# A nanobody against a Campylobacterota Gcp-like protein

The target was a Gcp-like domain-containing protein from Campylobacterota, and the sequence used may represent just one domain. Its site comprised an exposed stretch of β-strand, neighbouring loops and a small part of a helix. No experimental measurements were used, so all structures and binding effects are computational predictions.

Target: MQNPSHSCQLLVISIATPLLVGIYRNGVLVETISSEKKTSEILLPIIMDALEQYPVESIIYTRSPGSYMAIKLTYIMLKTIEIVRDIPCYGCSGFTLNDGQPIKAIGNLYFIKEKETIITKKYEQPPLTTFRLPQRIHDLELDEESTPEYLLPAV

Starting nanobody: QVQLQESGGGLVQPGGSLRLSCAASGFTSSIAAMGWFRQAPGKEREFVAASYEFVAGPNYADSVKGRFTISTDNAKNTVYLQMNSLNSGDTAVYYCAARRLGTTFSVDPERYDYWGQGTQVTVSS

The predicted pose of the binder on its target:
Amino acid sequence: MQNPSHSCQLLVISIATPLLVGIYRNGVLVETISSEKKTSEILLPIIMDALEQYPVESIIYTRSPGSYMAIKLTYIMLKTIEIVRDIPCYGCSGFTLNDGQPIKAIGNLYFIKEKETIITKKYEQPPLTTFRLPQRIHDLELDEESTPEYLLPAV
Amino acid sequence: QVQLQESGGGLVQPGGSLRLSCAASGFTSSIAAMGWFRQAPGKEREFVAASYEFVAGPNYADSVKGRFTISTDNAKNTVYLQMNSLNSGDTAVYYCAARRLGTTFSVDPERYDYWGQGTQVTVSS
């Protein structure tokens, strides 16, 4: 956990569009960034700008569930930053950030959390789903693992 | 050209209420990317309130929580700030502000590109 008096944290939600990044100071949201651009194009510039302006001590990202490419790209960027800047990364579940609504997997397939399991379900029309940044970072439960969790079965 | 115009300020007794409005023009997109700030004499501008679709609930400065309410009317491109239970510490010029890029919320006034002219709120007995 961070030092709440002077610490800043980033929260990255890259498993849906728009890409959302929240900047937290002393546990409280102080800035948001959103973008419709591809994660590969915009996420690193957003993070680097934040690192220049805030004393970021950790970065949290949605490690599951979601698009394999979105999660992988995010993790690779964050791991590189961890190595270069000594800023650890942590993971959280996307379901904690969209009120448990469906999360897009691929095509018209969506991840659904039912009780203690995650399944996929096909939707003929895109279901309503909205991700939101919490006002306080401490409301967010971190996973024990920080590595990506890819939930689609091997082909 | 983006233009922001505040209105609704005035003189009010302690415990009274005012409703501020900010009308926006010249935007190519929704005005949901706006916030409210205030500046008392001799002090720096400070964050008051903002609301954004992708943040859980509206954000308020601690000094105004429970007393102020932000709302929007997208059909009129207008943002409102309902101010209740006003006290002398709320005396300030109130500004609405907008960002050019990518976000609707920051507590830092230096992150905002467009500013209204301000509307004076004075709380005195």
């Amino acid at each position: 956990m961070q030092n709440p008096s002077h610490s800043c944290q980033l929260l990255v939600i890259s498993i849906a569009t728009p890409l959302l990044v929240g900047i937290y100071r002393n546990g409280v949201l102080v800035e948001t960034i959103s973008s419709e651009k591809k994660t590969s194009e915009i996420l690193l510039p957003i993070i680097m700008d934040a690192l220049e302006q805030y004393p970021v001590e950790s970065i949290i990202y949605t490690r599951s569930p979601g698009s394999y490419m979105a999660i992988k790209l995010t993790y690779i960027m964050l791991k590189t930053i961890e190595i270069v800047r000594d800023i650890p990364c942590y993971g959280c579940s996307g379901f904690t950030l969209n009120d448990g609504q469906p999360i897009k997997a691929i095509g018209n397939l969506y991840f659904i959390k039912e009780k203690e399991t995650i399944i996929t379900k096909k939707y003929e029309q895109p279901p309503l789903t909205t991700f939101r940044l919490p006002q306080r970072i401490h409301d967010l439960e971190l996973d024990e693992e920080s590595t990506p969790e890819y939930l689609l079965p091997a082909v | 050209q983006v233009q922001l115009q505040e209105s609704g300020g005035g003189l009010v007794q302690p415990g009274g209420s005012l409703r501020l409005s900010c009308a926006a023009s010249g935007f190519t997109s929704s005005i949901a990317a706006m916030g409210w700030f205030r500046q008392a004499p001799g002090k720096e501008r400070e964050f008051v309130a903002a609301s954004y679709e992708f943040v859980a609930g509206p954000n308020y400065a601690d000094s105004v929580k429970g007393r102020f309410t932000i709302s929007t009317d997208n059909a009129k491109n207008t943002v409102y700030l309902q101010m209740n239970s006003l006290n002398s510490g709320d005396t300030a010029v109130y500004y609405c502000a907008a960002r050019r890029l990518g976000t609707t919320f920051s507590v830092d006034p230096e992150r905002y590109d467009y500013w209204g002219q301000g509307t004076q709120v004075t709380v005195s007995s």

Numbering runs sequentially along each chain, with no antibody scheme. In the starting model, the binder's CDR3 lay along target L29 to T32, while its CDR2 reached target P18, L20 and the loop from R132 to Q135. Each mutant was built on the parent, meaning the best design so far, and compared with it. All swaps were in the binder.

## CDR3 and the target strand

The first mutant was F105Y. Binder F105 rested against target L29, V30, E31 and T32 and paired its backbone with T32. Predicted binding was reduced. Tyrosine added a backbone hydrogen bond to T32, but both it and binder S106 lost their packing against target E31. The hydroxyl may have shifted the ring unfavourably in this parent.

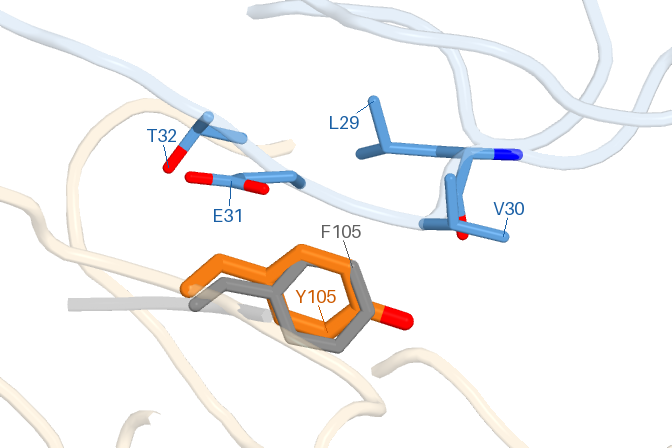
F105Y beside target L29 to T32, with the old side chain gray, the new one orange and target residues blue. Dashes in these pictures mark polar contacts in a single prediction; only those that persist from model to model count as bonds in the text.

T103Q/V107I changed a threonine that only grazed target S34 and a valine that packed against target V30 and paired backbones with it. The pair was predicted to be tolerated, ranking about level with the parent, which was kept. Glutamine found no lasting partner. Isoleucine preserved the valine's contacts, as might be expected of another hydrophobic, β-branched residue suited to strands.

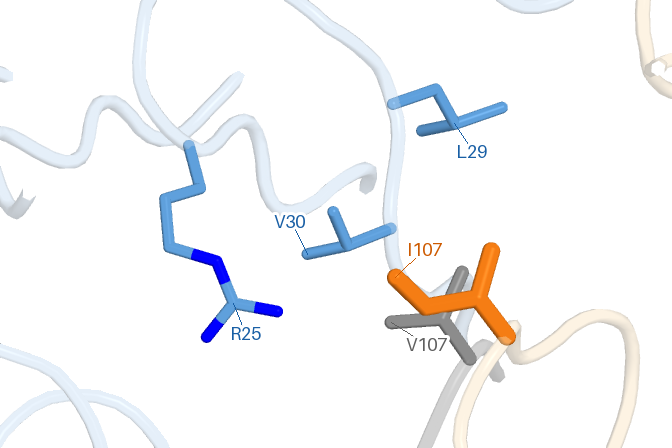
V107I with target R25, L29 and V30.

G57R/T103V combined swaps in both loops. The backbone of binder G57 hydrogen-bonded to target Q135, and T103 sat at the fringe of target S34. By the model, this mutant was far less likely to bind. It could not be placed reliably on the target. Arginine may have crowded the CDR2 turn, or valine may have suited an exposed position poorly.

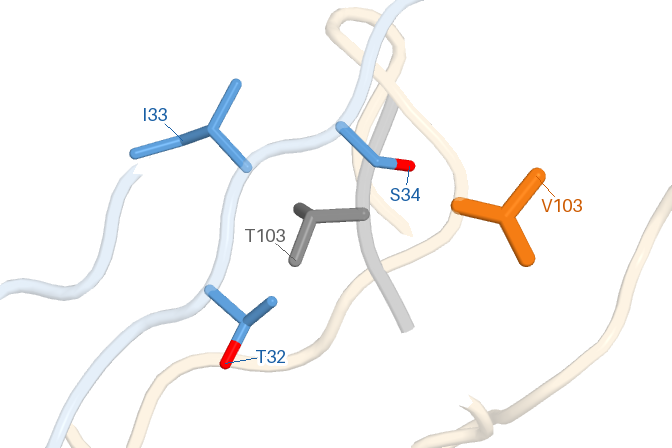
T103V near target T32, I33 and S34.

In F105L/R111N, the ring over the target strand was swapped along with an arginine that packed against target E31, formed a salt bridge with it and hydrogen-bonded to target Q53. The mutant ranked much lower, and its binding mode was uncertain. Leucine offers less flat surface than phenylalanine, and asparagine lacks arginine's reach and charge, so either loss could have mattered.

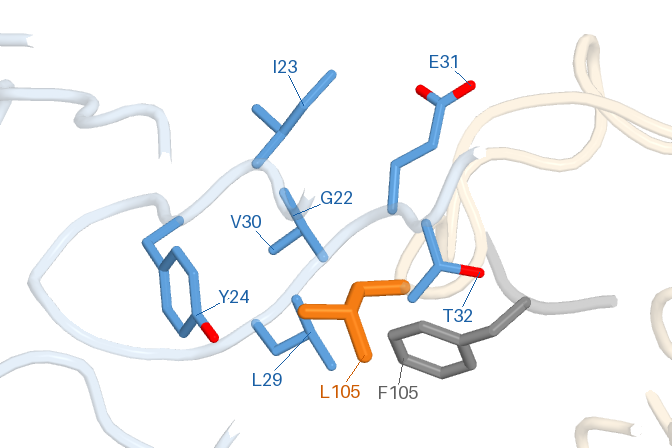
F105L overlaid on the parent's pose, with target G22 to Y24 and L29 to T32.

G102L/V107E replaced a glycine in faint contact with target S34 and the valine paired with target V30. It was predicted to bind much worse, with no dependable complex to inspect. A charged glutamate would be a poor match for the nonpolar V30, and leucine might have been too bulky for the loop tip.

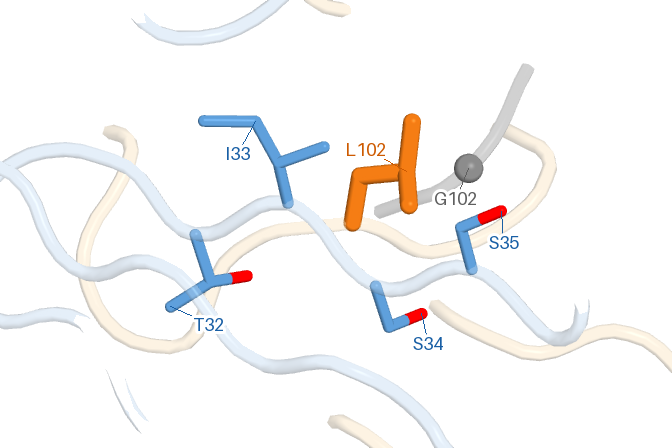
G102L overlaid on the parent's pose, near target T32 to S35.

G102L/T104E altered the same glycine and a threonine that brushed target T32. The combination was predicted to be highly damaging, and the model settled on no clear arrangement. Sharing G102L with the previous mutant made that swap a suspect, although glutamate near the acidic target E31 could also have been unfavourable.

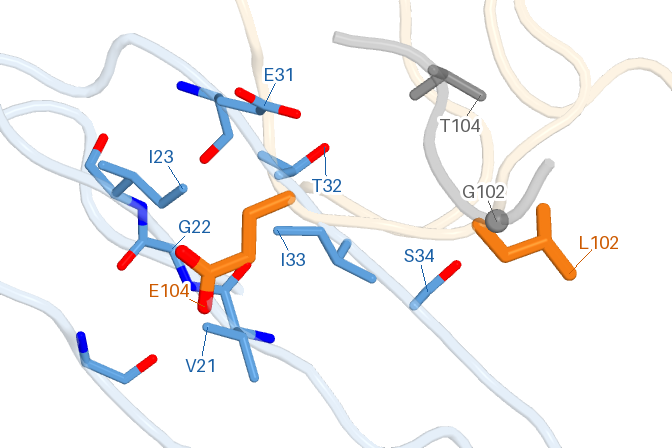
G102L/T104E overlaid on the parent's pose, with target residues including V21 to I23 and E31 to S34.

## CDR2 and the surrounding contacts

Y52E/G57Q changed a tyrosine hydrogen-bonded to target S34 and the glycine bonded to target Q135. This mutant ranked lower. Binder E52 bonded to target T32 instead, binder F54 gained packing on target S34, and binder Q57 kept the backbone bond to Q135 while also packing against it. However, binder A56 and P58 lost their bonds to Q135, and binder R111 lost its bond to target Q53. The gains apparently did not offset this loosening.

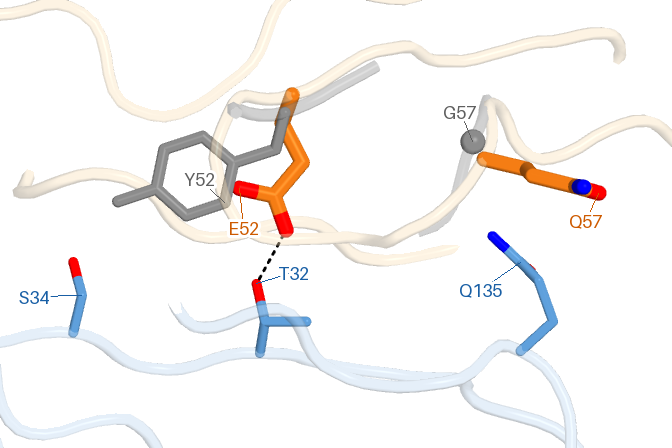
Y52E/G57Q with target T32, S34 and Q135.

S30G/F54Y/F105G involved a CDR1 serine with no regular target contact and two interface rings. Binder F54 packed against target P18 and L20 and paired backbones with target L133, while F105 covered the strand. Predicted binding was greatly reduced, and the model gave no trustworthy placement. Removing the ring at 105 was a plausible cause, though the other swaps could not be excluded.

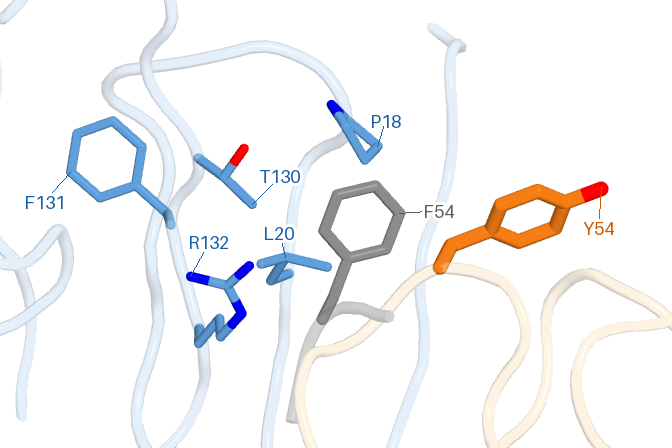
F54Y overlaid on the parent's pose, with target P18, L20 and T130 to R132.

Next came F54M/A56I/G102Y. Binder F54 and A56 both paired backbones with target L133, A56 also bonded to target Q135, and G102 skimmed target S34. The model judged this mutant much less likely to bind and left its orientation unresolved. Trading a rigid ring for flexible methionine while enlarging two small residues may have spoiled the close fit that backbone pairing needs.

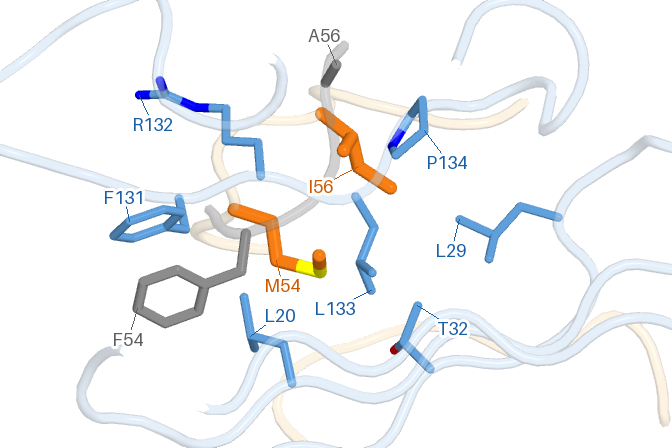
F54M/A56I overlaid on the parent's pose, with target L20, L29, T32 and F131 to P134.

R99M/V107A returned to CDR3, where R99 formed a salt bridge with target E31 and V107 lay against target V30. It ranked far lower, without a convincing docked structure. Alanine would cover less of V30, and methionine would put a nonpolar chain near a charged group. Their separate effects remained unknown.

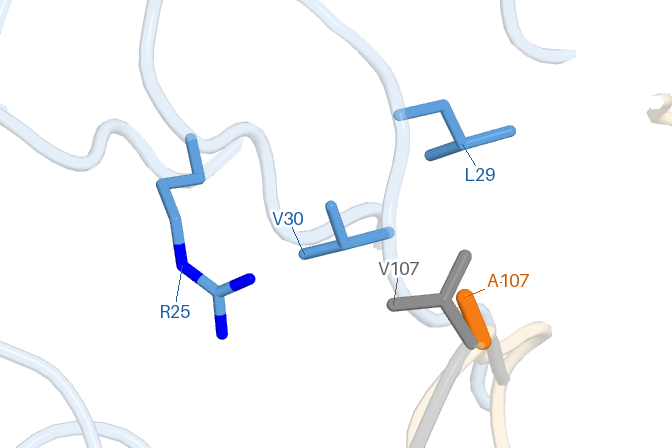
V107A overlaid on the parent's pose, with target R25, L29 and V30.

E53K/F54Y/P58I altered the binder ring on target P18 and L20, plus two residues whose backbones bonded to the target, E53 to R132 and P58 to Q135. Much worse binding was predicted, and no reliable contacts could be read. Lysine may have been repelled by R132, or the tyrosine hydroxyl may have suited the hydrophobic patch poorly.

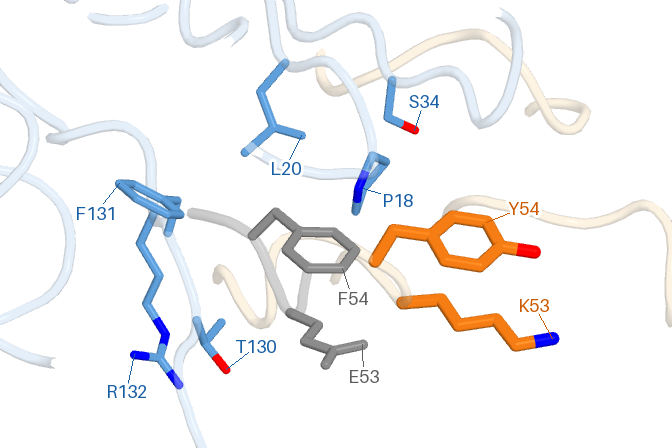
F54Y/E53K overlaid on the parent's pose, with target P18, L20, S34 and T130 to R132.

## Around target E31 and T32

R111K was a single swap at the arginine that packed and salt-bridged with target E31 and bonded to target Q53. Predicted binding improved, and this mutant became the parent. Lysine kept the salt bridge and hydrogen bond but no longer packed against E31. Its smaller charged tip may have fitted more easily, though the contacts alone did not explain the gain.

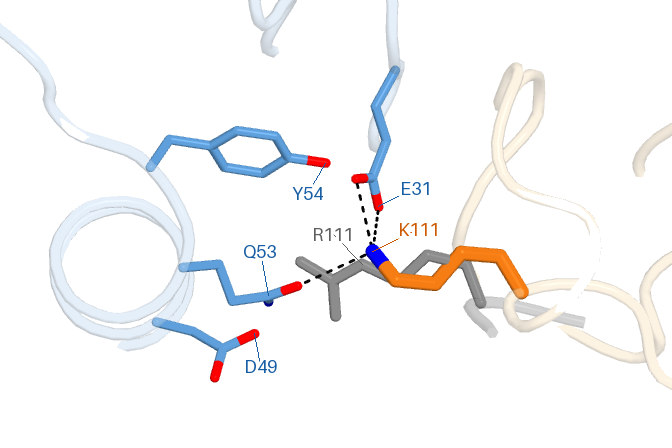
R111K with target E31, D49, Q53 and Y54.

Y52D/F105Y was built on that parent, in which binder Y52 had no persistent contact and F105 still lay across target L29 to T32. It was predicted to bind worse. Binder D52 bonded to target T32, binder F54 gained packing on target S34, and Y105 reproduced the phenylalanine's contacts. Nothing there accounted for the decline, although it echoed the result for F105Y alone.

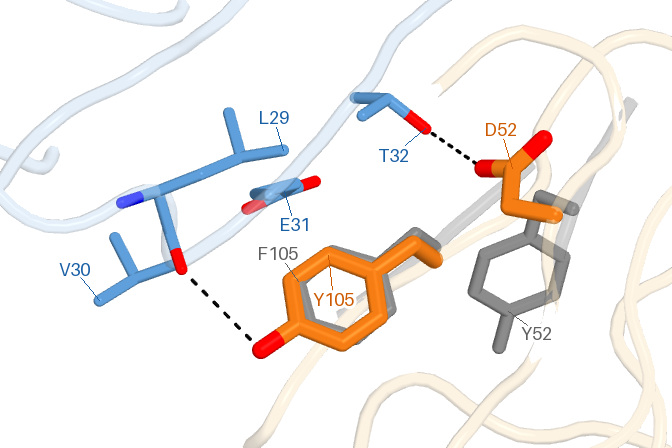
F105Y/Y52D beside target L29 to T32.

Y52D/P58N/T104G swapped the same tyrosine, the proline bonded to target Q135, and a threonine lightly touching target T32 and S34. The combination was predicted to be advantageous and became the new parent. Binder G104 now paired backbones with T32, D52 bonded to T32, and F54 packed on S34. Binder N58 retained the backbone bond to Q135, while G57 lost its own. Glycine may have let CDR3 settle closer to the strand, but no single swap could be credited.

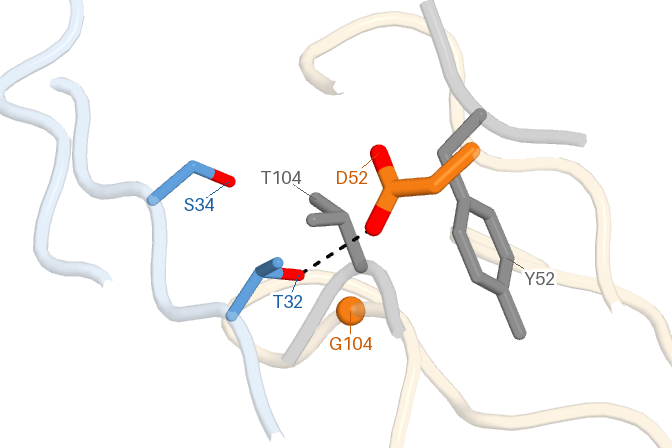
T104G/Y52D with target T32 and S34.

E53M/F105Y changed the glutamate whose backbone bonded to target R132 and the ring that now packed on target L29, V30 and T32. This mutant ranked far below its parent. Binder M53 lost the bond and hardly reached R132, whereas Y105 kept the ring's contacts. An acidic side chain may help hold CDR2 beside that arginine, which would also fit the earlier mutant containing E53K.

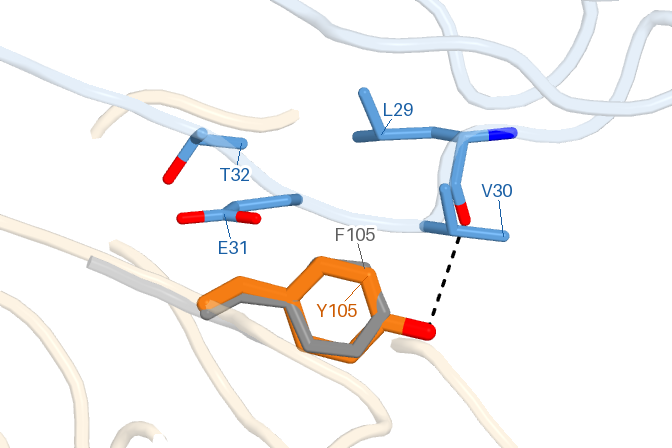
F105Y with target L29, V30, E31 and T32.

F105Y was then tried alone on the same parent, where F105 also made backbone bonds to target T32. Predicted binding was reduced. Tyrosine retained every contact and added a hydrogen bond to the backbone of target L29, which perhaps did not repay the cost of taking its hydroxyl out of water. The drop was smaller than with E53M included, pointing to an additional penalty from that swap.

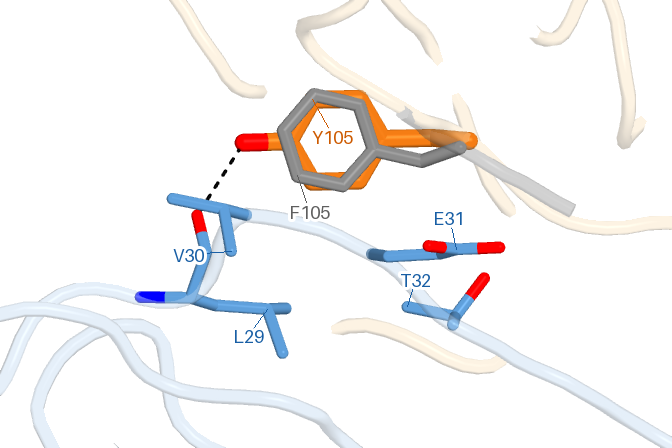
F105Y against target L29 to T32.

## CDR3 from target E31 to E36

R99N/F105Y paired the same ring swap with replacement of the arginine salt-bridged to target E31. By the model, it was more likely to bind, and it took over as parent. Binder N99 made no stable target contact, Y105 again bonded to the backbone of target L29, and binder L101 gained packing on target E36. Since F105Y alone had ranked lower, R99N made the difference, at least alongside tyrosine. A short polar residue may have let the loop resettle while binder K111 still supplied a charge partner for E31.

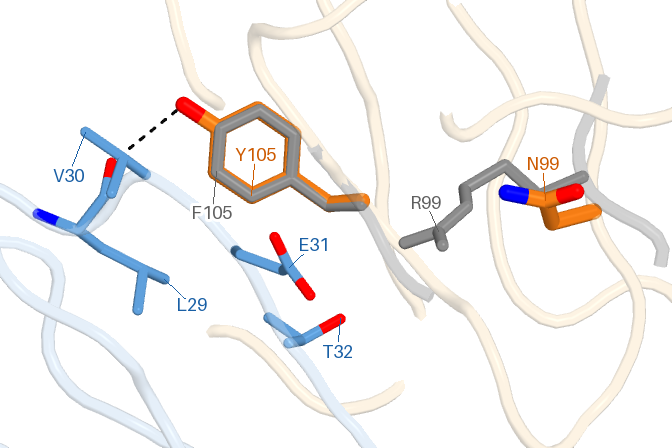
F105Y/R99N with target L29 to T32.

G102T/S106P changed a glycine that by now paired backbones with target S34 and a serine marginally touching target V30 and E31. The swaps were predicted to be severely damaging, and no credible complex emerged. Threonine may have crowded the loop tip, and proline, which restricts the backbone and lacks an amide hydrogen, may have distorted the paired segment.

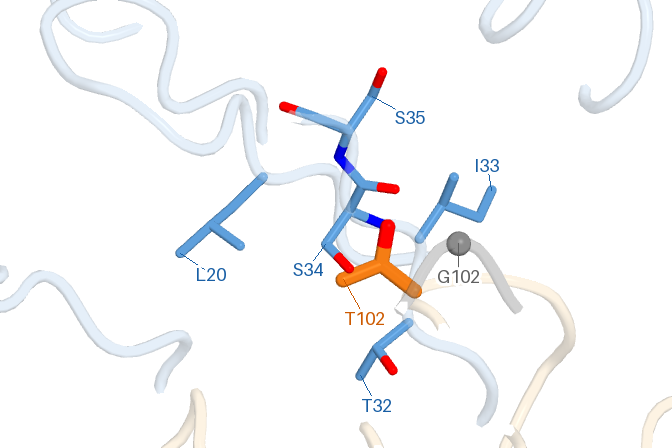
G102T overlaid on the parent's pose, with target L20 and T32 to S35.

## The assembled interface

The best design overall was the R99N/F105Y mutant, carrying Y52D/P58N/R99N/T104G/F105Y/R111K relative to the start. It was predicted to bind far better than the starting nanobody, and its interface was modelled with confidence.

Final nanobody: QVQLQESGGGLVQPGGSLRLSCAASGFTSSIAAMGWFRQAPGKEREFVAASDEFVAGNNYADSVKGRFTISTDNAKNTVYLQMNSLNSGDTAVYYCAANRLGTGYSVDPEKYDYWGQGTQVTVSS

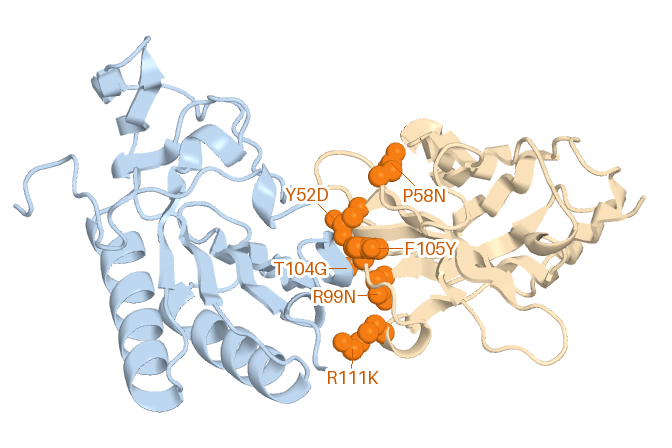
The whole final complex, with the target pale blue, the binder pale orange and side chains that differ from the start as orange spheres.

The predictions favoured a binder that paired its backbone with two parts of the target. In CDR3, G102, G104 and V107 met target S34, T32 and V30, with glycine apparently suiting the first two positions and valine or isoleucine the third. An aromatic ring at binder 105 covered target L29, V30 and T32, and tyrosine came out ahead only with N99. Lysine at binder 111 served target E31 and Q53, while a salt bridge from binder 99 proved dispensable in that setting.

In CDR2, the favoured arrangement had F54 on target P18, L20 and S34, V55 on target L29, and a small A56 joining F54 in backbone pairing with target L133. Acidic side chains at binder 52 and 53 sat by target T32 and R132, and the backbones of binder A56 and N58 held target Q135. Framework K65 lay near target R136, a possible repulsion that went untested.

The predictions argued against losing the acid at binder 53. More tentatively, because the swaps came in combinations, they disfavoured side chains at 102, replacement of F54 or G57, a nonaromatic 105, proline at 106, and a small or charged 107.